# Fitting a nanobody to a helical face of a Fictibacillus protein

A tyrosine stands out from one helix of the target, a DUF5659 domain-containing protein from Fictibacillus, amid a mixture of greasy and charged side chains. The starting nanobody covered this mostly helical surface with its CDR2 and CDR3 loops. Every structure and binding effect described here was computed, and none was measured.

Target, possibly one domain of the full protein: MTASQEYFEEKAKIDLLLNQGYTITKVTENLDGATVVFEAANQRNQEVLLIETADARKYFSSIMVSLQKNLTLAE

Starting nanobody: QVQLQESGGGLVQPGGSLRLSCAASGRTSSIISMSWFRQAPGKEREFVATADLLIDKTFYADSVQGRFTVSRDNAKNTVYLQMNSLKPEDTAVYYCAIERLIGFIVIKNYWGQGTQVTVSS

Predicted complex (target, then binder):
């Protein structure tokens, strides 16, 4: 499996959880990758992904930064 | 709303080159990737190339690696596909596609009618 195929597979997993309404609640970095905890809005469902490729780690980090810039929805 | 317009297709001899364009208009600030796919008659649509804007990298299918180059002009919201050393196997309708990030949701869309590329002697 090529490095680009590994990235696209990990991206697809991240996209799927985000599109189901999960949010990233915890990220633990280690030498082998990042453990990313996703929680549903009801806080009863949790999914955990191990994200190994550098590109996918940059991808979810860039999404989190972009979302921080867009979270100023003051009421 | 984002509108995509592909252009640049045509008839070319084997070994020739073409440059495809995909211009995006409308609310383009949400675009996080711009990609090319192709579909030959009777075959499945296949990935060709992508410009991933979040990680600032380009990716290519093995069948086109080294022959095709994707590039973009952020000021014009346009992505290009430079196709060199064309082969009859590259004959297909080429489609531009984008991904958009809206809140937490990644929206995957394919737009336009495509542009025909025909490689024949």
């Amino acid at each position: 499996m090529t490095a680009s195929q590994e990235y696209f597979e990990e991206k697809a997993k991240i996209d799927l959880l985000l599109n189901q309404g999960y949010t990233i609640t915890k990220v633990t970095e280690n030498l082998d990758g990042a453990t990313v905890v996703f929680e549903a809005a009801n806080q009863r469902n949790q999914e955990v992904l191990l994200i190994e490729t550098a590109d996918a780690r940059k991808y979810f980090s860039s999404i989190m930064v972009s979302l921080q810039k867009n979270l100023t929805l003051a009421e | 709303q984002v509108q995509l317009q592909e252009s640049g297709g045509g008839l070319v001899q084997p070994g020739g080159s073409l440059r495809l364009s995909c211009a995006a208009s409308g609310r383009t600030s949400s675009i996080i990737s711009m990609s090319w796919f192709r579909q030959a008659p009777g075959k499945e649509r296949e990935f060709v190339a992508t410009a991933d804007l979040l990680i600032d990298k380009t990716f290519y299918a093995d069948s086109v690696q080294g022959r095709f180059t994707v590039s973009r002009d952020n000021a014009k919201n346009t992505v290009y596909l430079q196709m060199n050393s064309l082969k009859p196997e590259d004959t297909a309708v080429y489609y531009c596609a984008i991904e958009r990030l809206i809140g937490f949701i990644v929206i995957k869309n394919y737009w336009g009618q495509g542009t025909q590329v025909t490689v024949s002697s």

Residues are numbered sequentially along each chain, without an antibody numbering scheme. Each mutant was made from the incumbent, the best design so far, and compared with it.

## 1. Phe104 to Ile

Phe104, in the binder's CDR3, rested against the target's Thr23 and Leu67. With isoleucine there, predicted affinity was about the same, and the incumbent stayed. Ile104 kept Leu67 and traded Thr23 for Leu18 and Ile63, suggesting that the aromatic ring was dispensable.

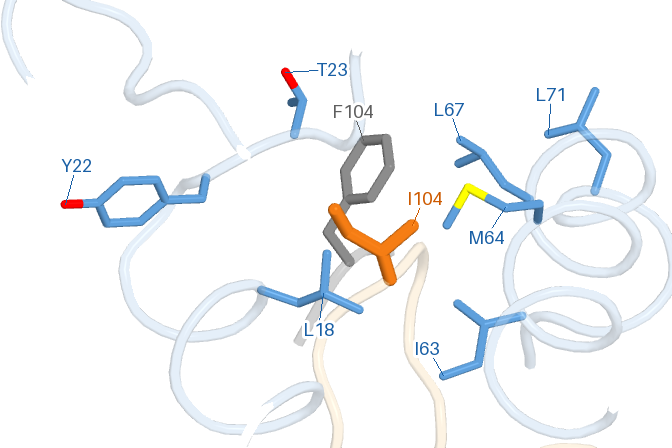
Phe104 to Ile near target Leu18, Thr23, Ile63 and Leu67, with the old side chain gray, the new one orange and target residues blue. Throughout, dashed lines are the polar contacts of just the one model drawn; a bond that most other predictions lack is treated as absent in the text.

## 2. Ile55 to Asp

In CDR2, Ile55 nestled among the target's Tyr7, Asp55, Lys58 and Tyr59, and its backbone hydrogen-bonded to Lys58. Aspartate made predicted affinity far lower and was dropped. No reliable binding arrangement emerged, probably because a charge had replaced a hydrophobic anchor beside the target's own Asp55.

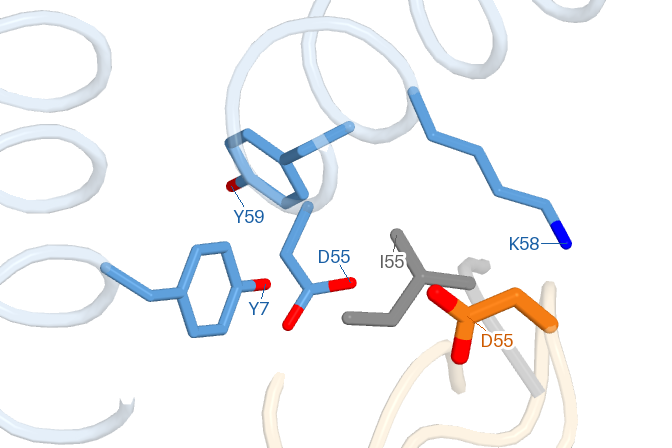
Ile55 to Asp, overlaid on the earlier pose, with target Tyr7, Asp55, Lys58 and Tyr59.

## 3. Lys57 to Arg

The binder's Lys57 formed a salt bridge with target Asp55. Arginine left predicted affinity essentially unchanged and was not kept. The bridge survived, so either positive side chain seemed to serve, although binder Leu54 lost touch with target Ile63.

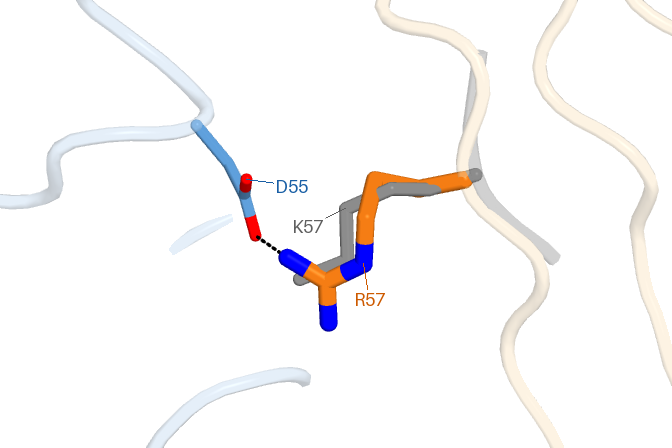
Lys57 to Arg beside target Asp55.

## 4. Asp52 to Gly

Asp52 of CDR2 hydrogen-bonded to the target's Tyr7. Predicted affinity was lower with glycine, so aspartate remained. Gly52 made no lasting contact, binder residues 54 and 55 lost their backbone hydrogen bonds to the target, and Leu54 left target Ile63. The aspartate may have braced the whole loop.

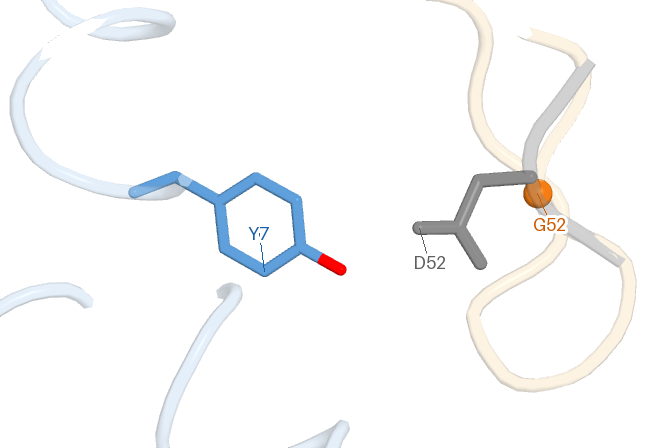
Asp52 to Gly beside target Tyr7.

## 5. Glu99 to Asp

Glu99 in CDR3 paired with the target's Lys11 but also lay near the like-charged Asp15. Shortening it made little difference to predicted affinity, and the incumbent held. Asp99 kept the salt bridge and no longer sat close to Asp15, a relief that brought no evident gain.

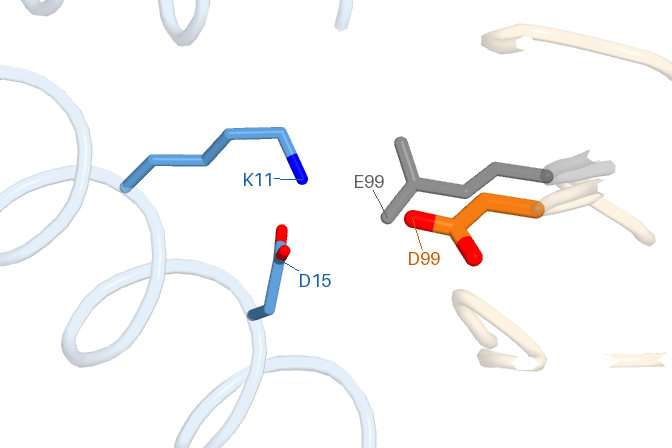
Glu99 to Asp with target Lys11 and Asp15.

## 6. Gly103 to Phe and Phe104 to Tyr

The binder's Gly103 grazed target Leu67, while Phe104 lay against Thr23 and Leu67. The double mutant had similar predicted affinity and was set aside. Phe103 still only skimmed Leu67, and Tyr104 added target Leu18 to the old contacts. Extra bulk at this end of CDR3 apparently bought little.

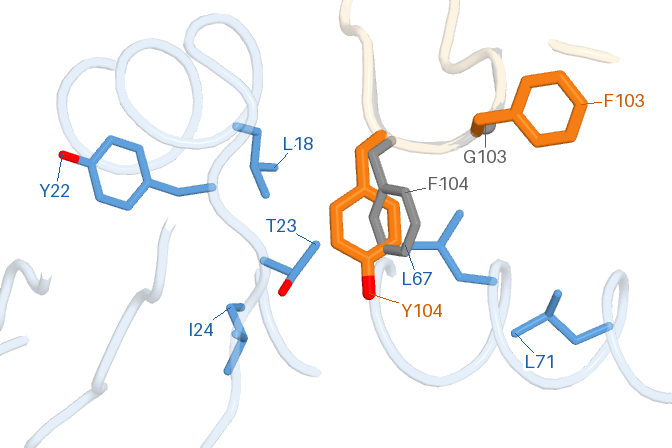
Gly103 to Phe and Phe104 to Tyr near target Leu18, Thr23 and Leu67.

## 7. Leu54 to Met and Ile55 to Glu

Binder Leu54 touched the target's Tyr59, Ser62 and Ile63, with a backbone hydrogen bond to Ser62; Ile55 sat among Tyr7, Asp55, Lys58 and Tyr59. Predicted affinity came out far lower, and the pair was discarded. The mutant could not be placed on the target with confidence. The mutations were not separated, but the earlier aspartate result casts suspicion on the acid at binder position 55.

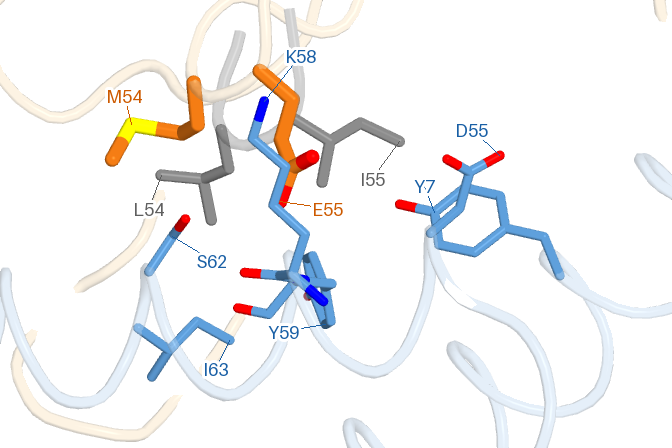
Leu54 to Met and Ile55 to Glu, overlaid on the earlier pose, with target Tyr7, Asp55, Lys58, Tyr59, Ser62 and Ile63.

## 8. Asp52 to Pro and Gly103 to Asp

Binder Asp52 supplied the hydrogen bond to target Tyr7, and Gly103 brushed Leu67. Together these mutations gave far lower predicted affinity, and neither was kept. No dependable pose was found. Proline may have distorted CDR2, or the new charge may have been unwelcome near Leu67.

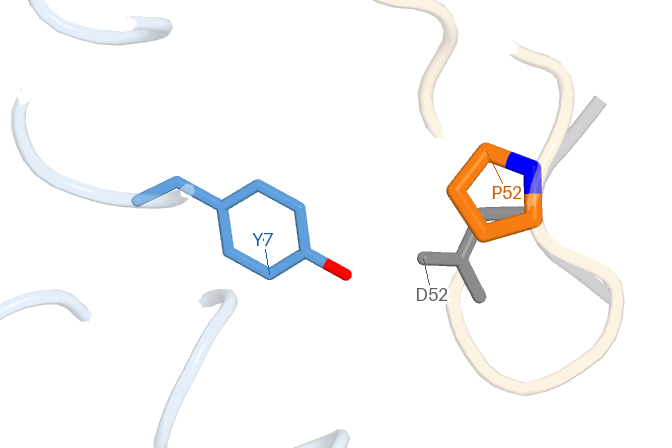
Asp52 to Pro beside target Tyr7.

## 9. Ile105 to Arg

Ile105 in CDR3 leaned on the target's Asn19. With arginine, predicted affinity was higher, and this mutant became the incumbent. Arg105 made only glancing contact with target Leu18, Asn19 and Gly21, which does not explain the gain. A long polar side chain may simply suit this helix end better.

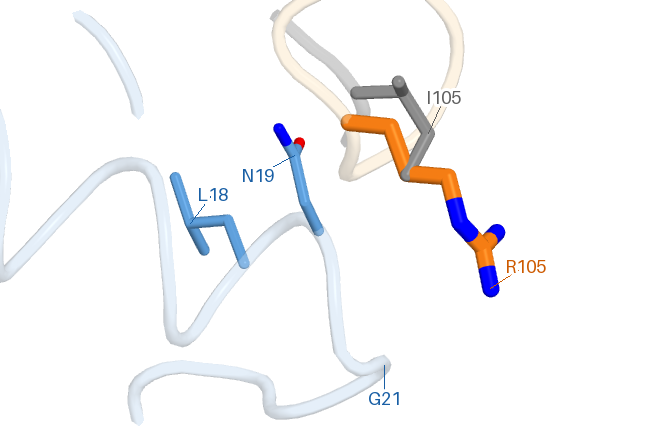
Ile105 to Arg near target Leu18, Asn19 and Gly21.

## 10. Arg100 to Glu

The binder's Arg100, also in CDR3, had no consistent partner on the target. Reversing its charge left predicted affinity level, so arginine stayed. Glu100 found no partner either, as expected for a position outside the interface.

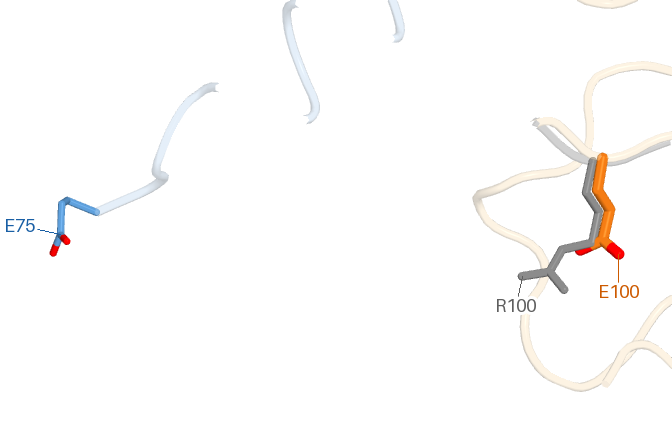
Arg100 to Glu with target Glu75.

## 11. Arg27 to Gly

Arg27 in CDR1 made fleeting contact with the target's Glu75. Predicted affinity hardly moved without the side chain, and the mutation was not adopted. Gly27 had no steady contact, implying that the charge pairing had been worth little.

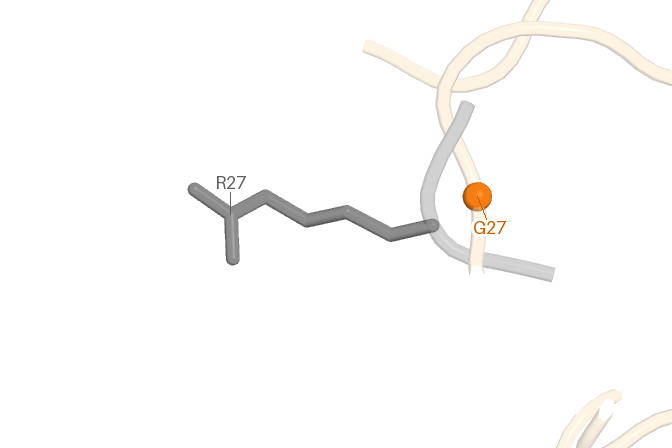
Arg27 to Gly, with the old binder overlaid on the new pose and no target residue close enough to draw.

## 12. Arg27 to Lys

This mutation kept a positive charge where binder Arg27 had skimmed target Glu75. The result was a tie in predicted affinity, leaving the incumbent in place. Lys27 held no target residue, and a new contact between binder Asp62 and target Met1 brought no apparent benefit.

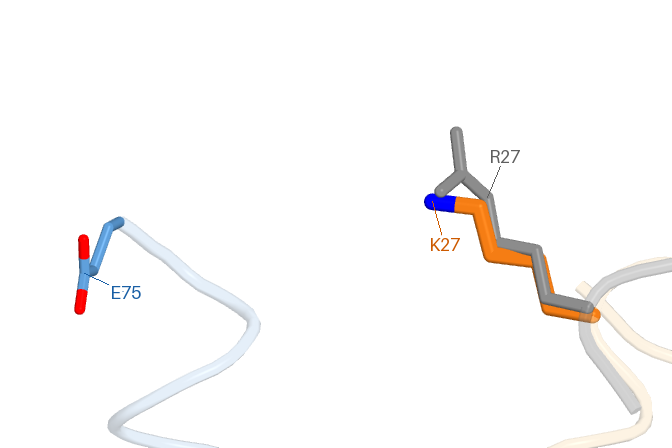
Arg27 to Lys with target Glu75.

## 13. Arg100 to Lys and Leu101 to Met

Binder Arg100 lacked a steady contact, whereas Leu101 now lay against the target's Ile63 and Leu67. Predicted affinity was comparable, and the pair was passed over. Lys100 stayed unengaged, and Met101 retained only Ile63. Elsewhere, binder Phe47 reached target Phe8 while Leu54 left Ile63, so gains and losses may have cancelled.

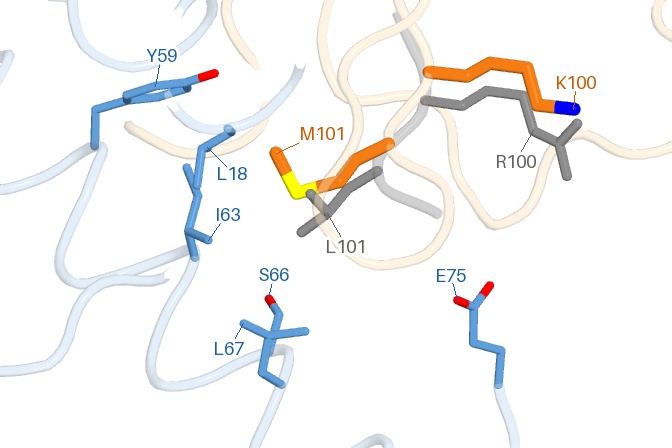
Arg100 to Lys and Leu101 to Met, with target residues including Ile63, Leu67 and Glu75.

## 14. Phe104 to Gly

The ring of binder Phe104 still covered target Thr23 and Leu67. Removing it gave higher predicted affinity and a new incumbent, which also carried Arg105. Gly104 only brushed target Leu18 and Leu67, but Arg105 now settled against Asn19. Glycine's flexibility may have let its neighbor seat better, repaying the lost hydrophobic contact.

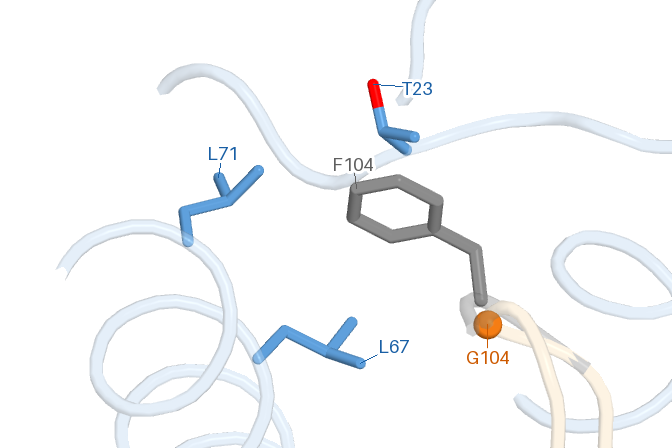
Phe104 to Gly near target Thr23, Leu67 and Leu71.

## 15. Ile32 to Tyr

Ile32 in CDR1 lightly touched the target's Tyr59. Predicted affinity was far lower for the tyrosine mutant, which was rejected. Tyr32 pressed against Tyr59 and hydrogen-bonded to it and to target Lys11, while binder Phe47 gained Phe8. However, Leu54 lost target Ile63, and Arg105 lost its hold on Asn19, including a hydrogen bond to that residue's backbone. The larger ring probably wedged the other loops out of position.

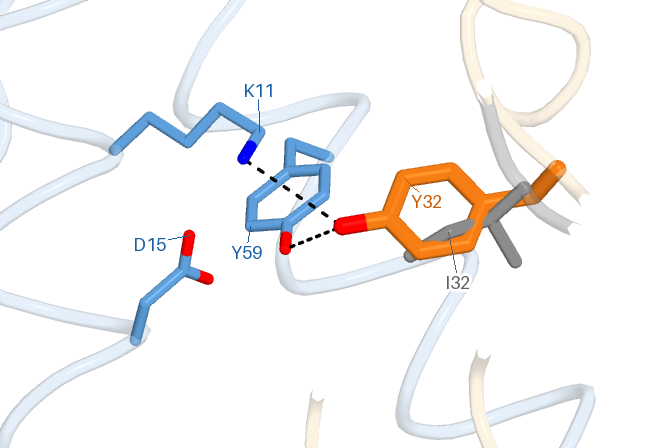
Ile32 to Tyr with target Lys11, Asp15 and Tyr59.

## 16. Leu54 to Met and Lys108 to Asn

Binder Leu54 lay against target Tyr59, Ser62 and Ile63. Lys108 in CDR3, initially paired with target Asp15 and close to Lys11, no longer had a steady contact. This pair yielded higher predicted affinity and took over as the incumbent. Met54 kept leucine's contacts, including the backbone hydrogen bond to Ser62, and Asn108 remained unengaged. The contacts do not explain the gain, and neither mutation can claim it alone. Methionine's acceptability here did strengthen the case against Glu55 in mutant 7.

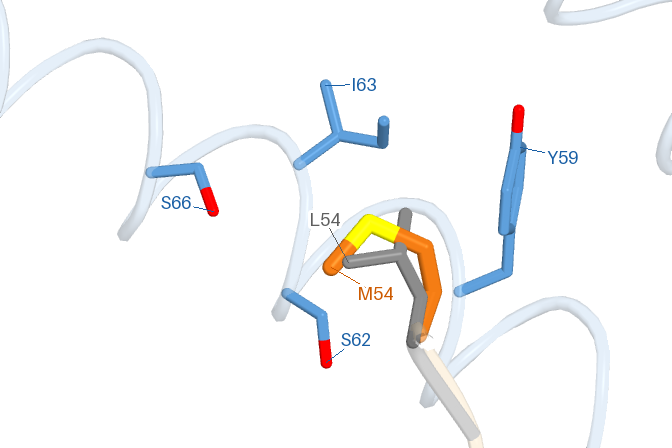
Leu54 to Met with target Tyr59, Ser62, Ile63 and Ser66.

## 17. Asp52 to Tyr

Binder Asp52 now both hydrogen-bonded to target Tyr7 and rested against it. Tyrosine sent predicted affinity far lower, so the incumbent stood. Tyr52 kept the bond and also reached target Lys58, Tyr59 and Ser62, but the pose shifted. Binder Met54 lost Tyr59 and Ser62 and moved to Val65, while Ile55 picked up Ser61. The ring seemed to crowd out its own neighbor.

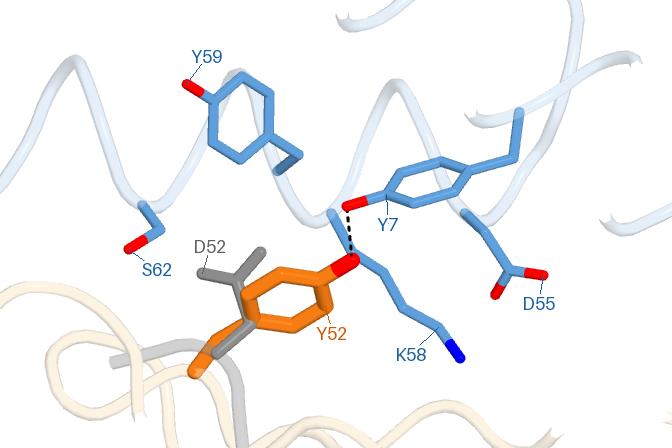
Asp52 to Tyr, with the old binder overlaid on the new pose, among target Tyr7, Asp55, Lys58, Tyr59 and Ser62.

## 18. Asp52 to Val

Valine offered a similar size without the carboxylate that tied binder Asp52 to target Tyr7. Its predicted affinity was lower, and it was not retained. Val52 merely grazed Tyr7, and binder Leu101 lost target Ile63, though Phe47 gained Phe8 and Phe59 reached target Asp55. Taken together, the variants suggested that this position needed both compactness and a hydrogen bond.

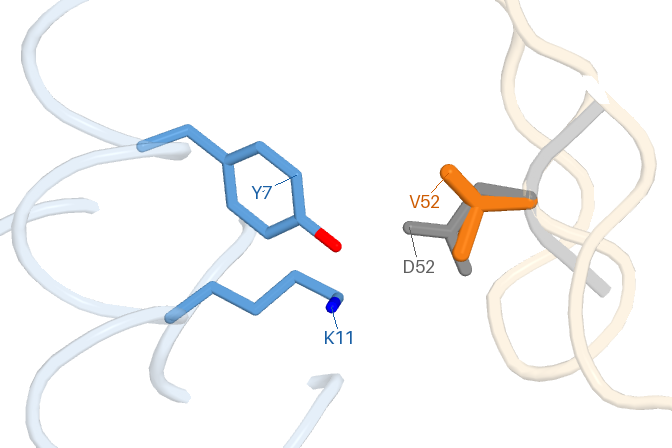
Asp52 to Val with target Tyr7 and Lys11.

## The final design

The best design was mutant 16, which carried Leu54 to Met, Phe104 to Gly, Ile105 to Arg and Lys108 to Asn. Its predicted affinity was far higher than that of the starting nanobody, and its interface was modelled with confidence.

Final nanobody: QVQLQESGGGLVQPGGSLRLSCAASGRTSSIISMSWFRQAPGKEREFVATADLMIDKTFYADSVQGRFTVSRDNAKNTVYLQMNSLKPEDTAVYYCAIERLIGGRVINNYWGQGTQVTVSS

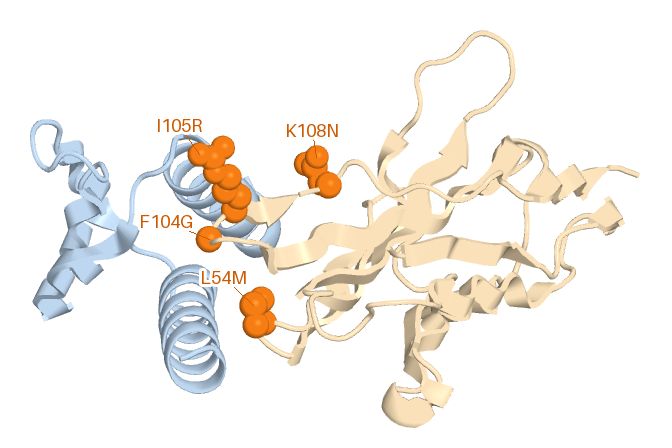
The final complex, with the target pale blue, the binder pale orange and side chains that differ from the start as orange spheres.

## What this target wants

The predictions favor a closely fitted CDR2: a compact aspartate at 52 bonded to target Tyr7, a hydrophobic methionine or leucine at 54 against Tyr59, Ser62 and Ile63, isoleucine at 55 between the target's tyrosines, and lysine or arginine at 57 facing target Asp55. Binder Thr50 and Phe59, never varied, covered target Phe8.

In CDR3, they favor an acid at 99 for target Lys11, a hydrophobic residue at 101 for Ile63, and glycine at 104 followed by an arginine that reaches Asn19. Binder Val106, also untested, hydrogen-bonded to Asn19 through its backbone. Binder positions 27 and 100 tolerated the changes tried.

The predictions argue against acids at binder position 55, giving up Asp52, and tyrosine at 32 or 52, where new contacts came at the expense of existing ones.